# Substitutions in a minibinder against a putative pre-16S rRNA nuclease

The binder covers a surface of the putative pre-16S rRNA nuclease from Bacillota where a largely hydrophobic loop and its adjoining strand lie beside helices bearing methionine, leucine and alanine. Charged side chains, several of them arginines, border this nonpolar patch.

Target sequence: MRLMGIDFGDARVGIALSDPLGIMAQGYETLDNDGTDSLFYKIQSIIKEKEVTTIVIGLPKNMDNSEGFRADATKEFAQKLKSFTDAKIEFCDERLTTVSAHGMLSEMNVRGKKRKGAVDTLSAALILETYMRKNGF

Starting binder sequence: SEEERRAIKEIIAILLRRIKMAQEYAQILINEIKAGGLSKKQERLKKQQVKEFREGVAVDTIIALDLMAQLQ

This is the structural model for those sequences.
Amino acid sequence: MRLMGIDFGDARVGIALSDPLGIMAQGYETLDNDGTDSLFYKIQSIIKEKEVTTIVIGLPKNMDNSEGFRADATKEFAQKLKSFTDAKIEFCDERLTTVSAHGMLSEMNVRGKKRKGAVDTLSAALILETYMRKNGF
Amino acid sequence: SEEERRAIKEIIAILLRRIKMAQEYAQILINEIKAGGLSKKQERLKKQQVKEFREGVAVDTIIALDLMAQLQ
């Protein structure tokens, strides 16, 4: 049974999975977000194939602990995802991963589609690892 | 800028820790395979786990090298 980490974005969604031993998170895939249900069916397929039981979604918060437009969009995504899976959905405060590193990864101007995909999945992996550490994994 | 350099160093440190951890767990699994006494199913599972850890190392290494070059 695996955990899934999600870094939700307007154009792309980063997916990470816990390793089979439950020790660390590994970047898995970057999915396009075209605003249709296609994204949710792709996530559903991964959940079924990898037997995911818990989904951890990064929740962006402002440095003053307030929540804004991005947090609302993330919560809407999570609510809709509930209709596609029975897996438990949890949030992880993205500030807990690292304040500078996560923001930097999101804004990195890296060359090549392969490298952009790797960066997106690393963001999801850091979210998932933070959740795992906080919860005794 | 100094803030950008600090953030880059933090990411590199995270990546190096992740690479070391993945390599250590892959080695533990390799040693278990070498020790024998596993069913064919158990051995196949552990070999797949080693592959997954090594793929993670490769990805993290690419990112870390790119970031180290930016600090140069």

The binder has 72 residues and meets the target with two helices. In each trial, substitutions chosen by a script are made in the incumbent, the best design so far, and judged against it. All structures and outcomes here come from a structural model, so they are plausible predictions that no experiment has checked.

## Trial 1: Ile11Phe/Arg18Leu/Asp66Glu

Ile11Phe/Arg18Leu/Asp66Glu makes the modelled interaction far weaker. In the starting binder, Ile11 rests against the target's Ala101 and Met104, and Asp66 pairs with target Arg115. Binder Arg18 lies on the target's Met24, hydrogen-bonds to its Ala25 backbone and forms a salt bridge with its Glu129. Leucine cannot make these polar bonds, but the variant has no reliable placement, and any of the substitutions could be responsible.

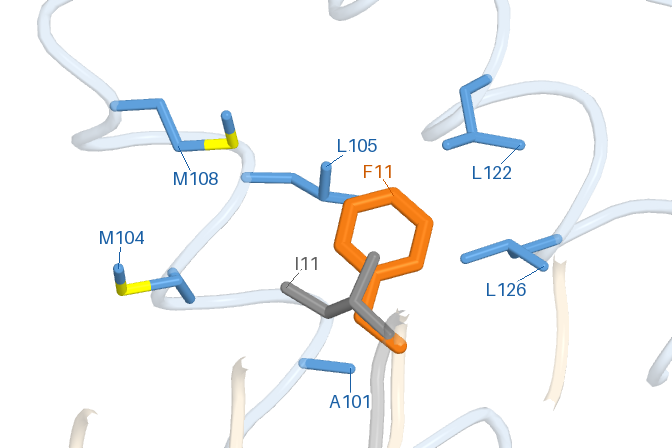
Ile11Phe is overlaid on the earlier pose, with the old side chain gray, the new one orange and target residues, including Ala101 and Met104, blue. Only one of the repeated predictions is pictured each time, with dashes for its possible hydrogen bonds; some don't hold up in repeat predictions, and the text doesn't count them.

## Trial 2: Arg18Leu/Ala22Phe

Arg18Leu/Ala22Phe gives a much poorer predicted binder, whose position on the target is uncertain. The polar bonds of binder Arg18 are again impossible, and a large ring replaces the small Ala22 beside target Met24. Crowding there is plausible, though its effect cannot be separated from that of the leucine.

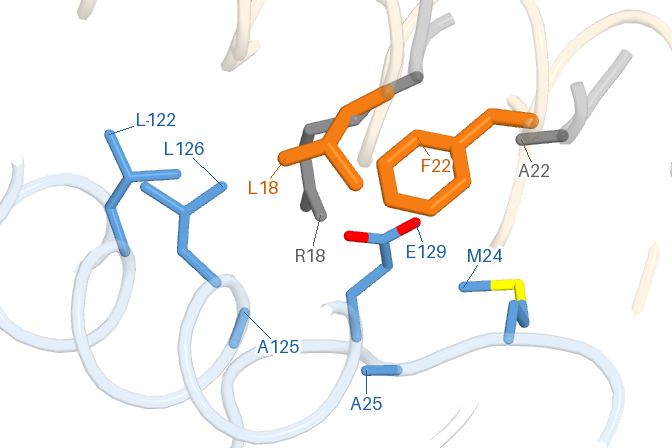
Arg18Leu/Ala22Phe is shown with target Met24, Ala25, Leu122 and Glu129.

## Trial 3: Arg54Asn

Arg54Asn leaves the modelled interaction about the same. Neither side chain keeps a lasting contact with the target from this position in the binder's second helix. The starting design remains the incumbent.

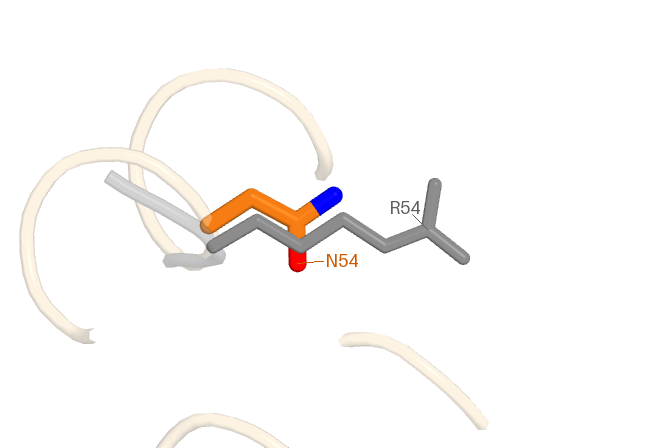
Arg54Asn is shown with no target residue near enough to draw.

## Trial 4: Arg18Thr/Tyr25Glu/Phe53Ile

With Arg18Thr/Tyr25Glu/Phe53Ile, predicted binding is essentially unchanged, and the incumbent stays. Binder Thr18 still touches target Met24 but lacks the arginine's bonds to Ala25 and Glu129. Binder Glu25 leaves target Ile23 for the like-charged Asp19, while Ile53 retains target Met24 without reaching Asp19 or Leu21.

Other contacts rearrange, with gains that include binder Ile11 against target Leu126 and a salt bridge from binder Glu52 to target Lys50. These may offset the losses. In this combination, at least, the polar bonds of Arg18 are dispensable.

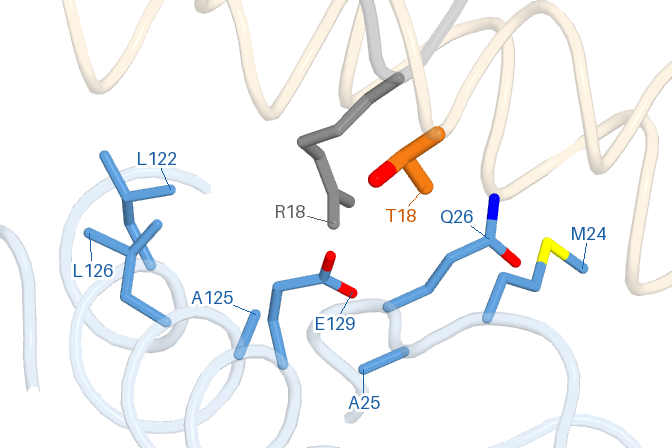
Arg18Thr appears among target residues including Met24, Ala25 and Glu129.

## Trial 5: Val59Gln/Ile63Phe/Gln70Met

The modelled interaction gets stronger with Val59Gln/Ile63Phe/Gln70Met, and this variant becomes the incumbent. All three positions lie in the binder's second helix. Phe63 keeps the isoleucine's contacts with target Ala118 and Leu122 and adds Val119. Met70 reaches target Arg115, where glutamine had no stable partner, and Gln59 gives up target Ala118 to graze Gly27. Fuller coverage of nonpolar surface may explain the gain, but no substitution can be credited alone.

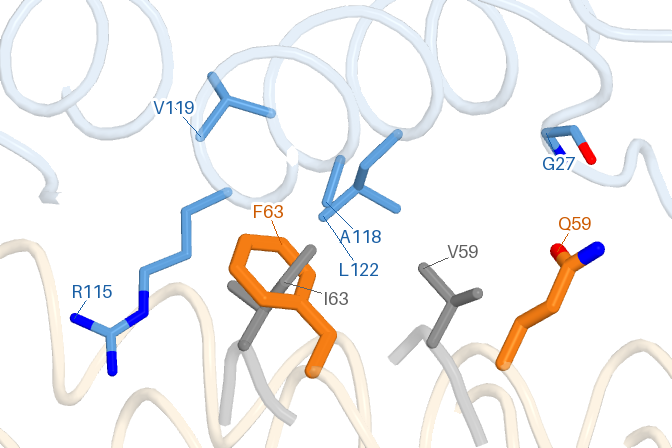
Ile63Phe and Val59Gln are shown with target Gly27, Arg115, Ala118, Val119 and Leu122.

## Trial 6: Ile8Phe

Ile8Phe yields neither a better nor a poorer predicted binder and is not kept. Either side chain in this first-helix position leans on target Met108. Binder Phe63 gains contact with target Leu105 and Met108, and binder Leu67 with Met108, so additional contacts need not bring a predicted benefit.

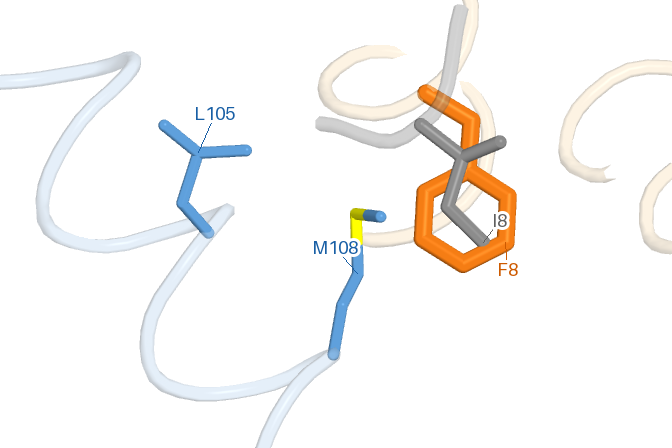
Ile8Phe is drawn beside target Leu105 and Met108.

## Trial 7: Glu10Lys/Leu15Pro/Phe63Lys

Glu10Lys/Leu15Pro/Phe63Lys greatly weakens the modelled interaction, leaving no dependable bound arrangement. In the incumbent, Glu10 hydrogen-bonds to target Ser100, while Leu15 and Phe63 meet target Leu122 from different helices. Proline tends to break a helix, and lysine at position 63 would bring charge onto a nonpolar patch. Either could be costly, as could the charge reversal at position 10.

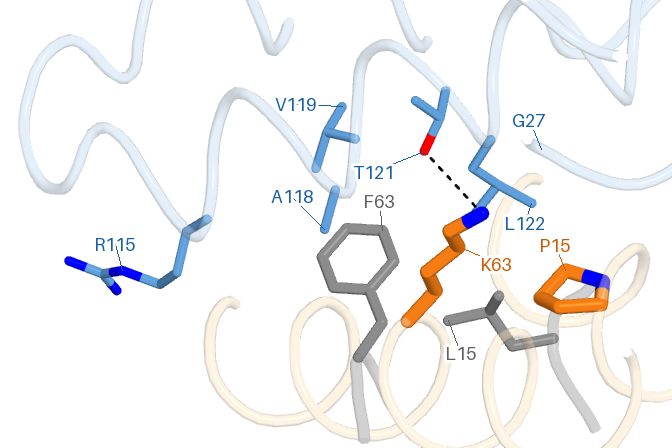
Phe63Lys and Leu15Pro are shown with target residues including Ala118, Val119 and Leu122.

## Trial 8: Phe53Lys/Phe63Trp

A far poorer predicted binder results from Phe53Lys/Phe63Trp. The incumbent's Phe53 sits against Asp19, Ile23 and Met24 of the target loop, and its Phe63 covers target Ala118, Val119 and Leu122. Lysine may suit the loop's nonpolar side chains badly, and tryptophan may be too large, but the variant's placement is too uncertain to tell.

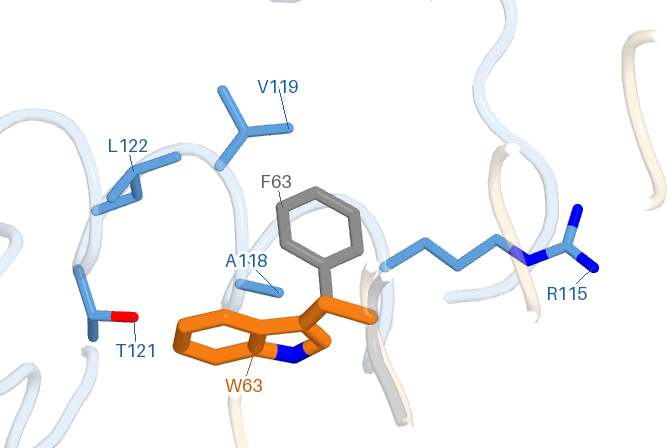
Phe63Trp is superimposed on the earlier pose near target Ala118, Val119 and Leu122.

## Trial 9: Phe53Glu

Phe53Glu alone makes the modelled interaction much weaker, and the binder cannot be placed reliably. A carboxylate replaces the ring that lay against target Asp19, Ile23 and Met24. The likely costs are lost hydrophobic contact and repulsion from that aspartate.

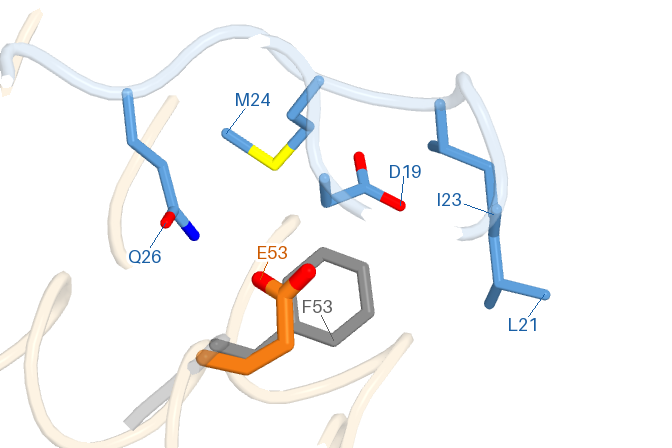
Phe53Glu is laid onto the earlier pose beside target Asp19, Leu21, Ile23, Met24 and Gln26.

## Trial 10: Ala22Val/Asp66Leu

The Ala22Val/Asp66Leu variant is a far poorer predicted binder, with no trustworthy position on the target. In the incumbent, Ala22 lies against target Met24 and Asp66 only brushes target Arg115. Branched valine may crowd the methionine, while leucine removes a negative charge near the arginine. Their shares in the loss are unknown.

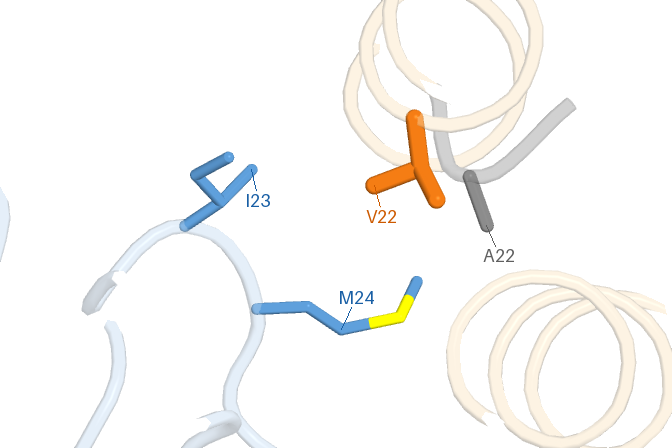
Ala22Val is shown next to target Ile23 and Met24.

## Trial 11: Ile8Arg/Glu52Arg/Phe53Asp

Ile8Arg/Glu52Arg/Phe53Asp weakens the modelled interaction, and the binder shifts. Its Glu52 forms a salt bridge with target Arg2, whereas Arg52 lies against target Tyr28 and near the like-charged Lys50. Binder Asp53 exchanges the ring's loop contacts for a hydrogen bond to target Gln26, and position 8 moves from target Met108 to Met104. Lost charge pairing and loop coverage probably outweigh the new contacts.

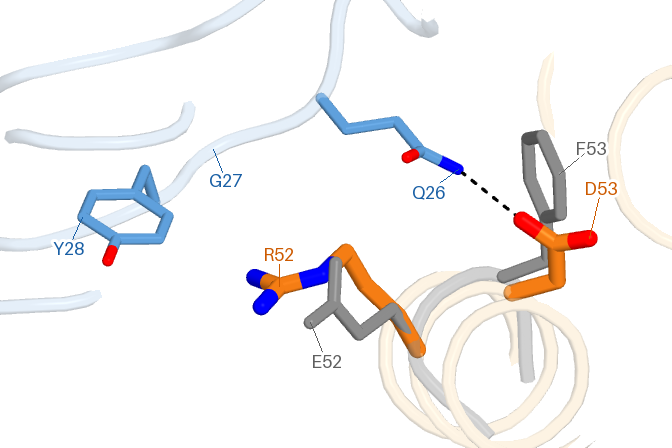
Glu52Arg and Phe53Asp are shown with target Gln26, Gly27 and Tyr28, with the old binder overlaid on the new pose.

## Trial 12: Phe53Leu/Asp60Ala

Predicted binding falls steeply with Phe53Leu/Asp60Ala. Binder Leu53 retains target Asp19 and Ile23 but loses Met24. Ala60 just skims that methionine, replacing an aspartate with no persistent target contact. The binder shifts, and its Leu15 leaves target Leu122. Hydrophobicity alone may not suffice at position 53, although isoleucine is tolerated in trial 4 and Asp60Ala could also be responsible.

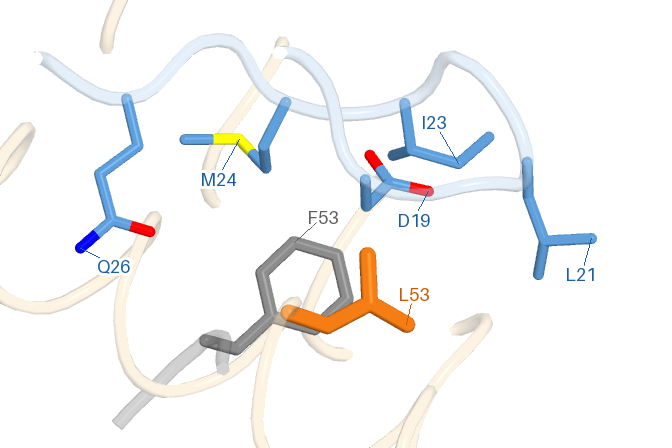
Phe53Leu appears with target Asp19, Leu21, Ile23, Met24 and Gln26.

## Trial 13: Arg54Asn

Arg54Asn, now made in the incumbent from trial 5, gives a better predicted binder and is carried forward. Neither residue engages the target consistently, and a backbone hydrogen bond between binder Glu52 and target Gln26 disappears. The contacts explain neither the gain nor the difference from trial 3.

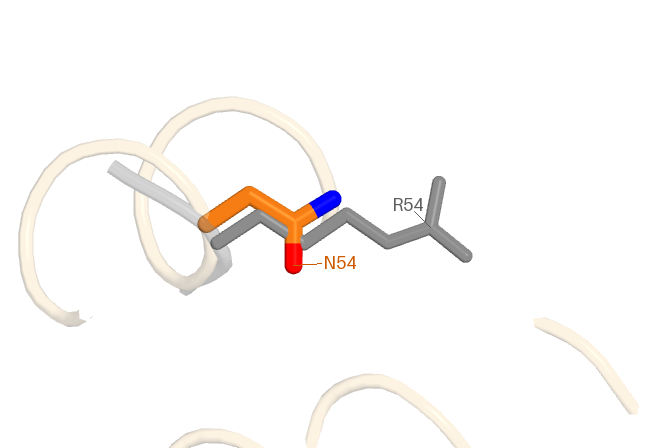
Arg54Asn is seen close up, with no target residue within drawing range.

## Trial 14: Glu4Arg/Tyr25Leu/Phe63Ser

Under Glu4Arg/Tyr25Leu/Phe63Ser, the modelled interaction becomes far weaker and the bound arrangement is unresolved. The incumbent's Glu4 lightly touches target Asn109, its Tyr25 covers target Ile23, and its Phe63 covers target Ala118 and Val119. Small, polar serine would leave that last patch poorly covered, a plausible but unisolated cause.

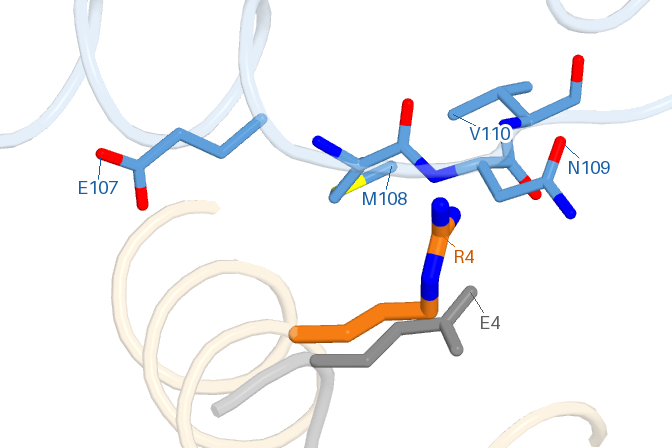
Glu4Arg is overlaid on the earlier pose near target Glu107, Met108, Asn109 and Val110.

## Trial 15: Gln49Val/Met70Glu

Gln49Val/Met70Glu makes the modelled interaction far stronger, and both substitutions enter the incumbent. Where binder Gln49 touches target Leu21, valine fits against Asp19, Pro20 and Leu21. Binder Glu70 keeps the methionine's contact with target Arg115 and adds a salt bridge to it.

Elsewhere, binder Arg17 pairs with target Glu129 while nearing the like-charged Arg133, and binder Leu29 reaches target Ile23. A closer nonpolar fit and a complementary charge may both help, though neither is tested alone.

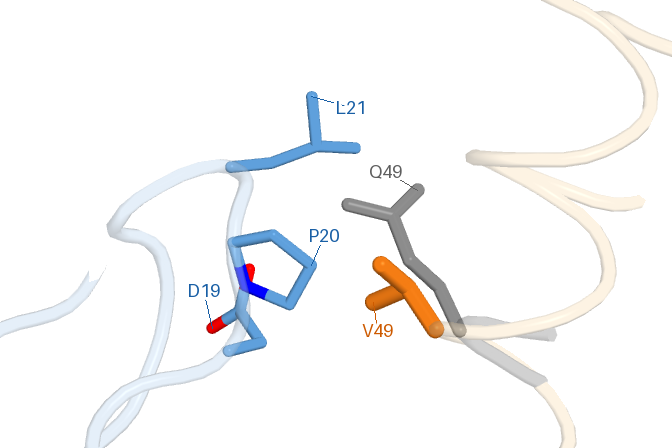
Gln49Val is shown against target Asp19, Pro20 and Leu21.

## Trial 16: Asp66Glu/Leu67Gln

Asp66Glu/Leu67Gln produces a much poorer predicted binder that cannot be positioned with confidence. Both original residues engage target Arg115, Asp66 through a salt bridge and Leu67 through close contact. Glutamate keeps the charge but lengthens the side chain, and glutamine makes its neighbour polar, so either may upset the fit around the arginine.

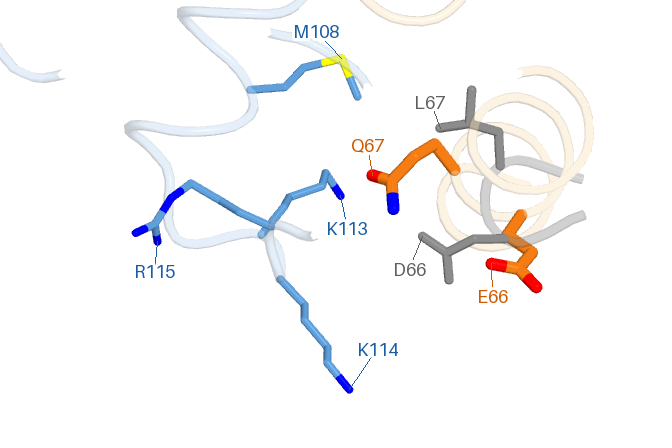
Leu67Gln and Asp66Glu are drawn with target Met108, Lys113, Lys114 and Arg115.

## The best design: Gln49Val/Arg54Asn/Val59Gln/Ile63Phe/Gln70Glu

The incumbent from trial 15 is the best of the series. It is a far better predicted binder than the start, and its interface is modelled with confidence.

Final binder sequence: SEEERRAIKEIIAILLRRIKMAQEYAQILINEIKAGGLSKKQERLKKQVVKEFNEGVAQDTIFALDLMAELQ

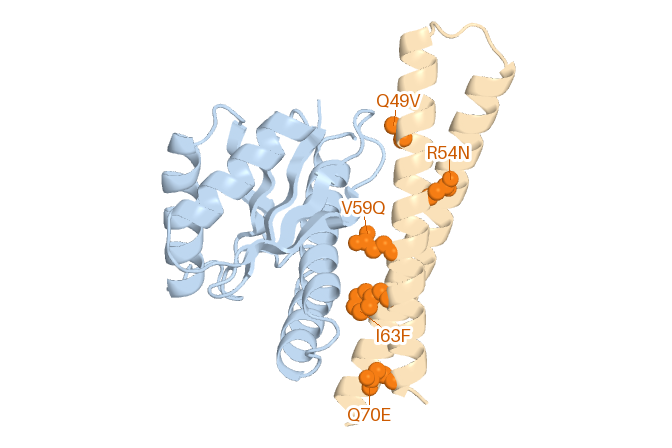
The whole final complex shows the target in pale blue and the binder in pale orange, with side chains that differ from the start as orange spheres.

## What this target wants from a binder

The predictions favor nonpolar coverage of the target loop from Asp19 to Met24, supplied by the binder's Met21, Ala22, Tyr25, Leu29, Leu45, Val49 and Phe53. On the target's helices, they favor hydrophobic side chains at binder positions 11, 15 and 63: isoleucine against target Leu105 and Met108, leucine against Leu122, and phenylalanine across Ala118, Val119 and Leu122.

Around this core, the favored design matches charges. Binder Asp66 and Glu70 pair with target Arg115, binder Glu52 with target Arg2, and binder Glu4 with target Arg111. Binder Arg17 and Arg18 pair with target Glu129, although threonine at position 18 is tolerated in one combination. Asparagine is favored at binder position 54 for no evident interface reason.

The clearest thing to avoid is glutamate at binder position 53, and variants with other charged residues there also fare poorly. With less certainty, because the substitutions come in groups, the predictions disfavor proline at binder position 15, leucine at 18, enlarging Ala22, reversing the charge of Glu52, replacing Phe63 with lysine, serine or tryptophan, and altering Asp66 or Leu67.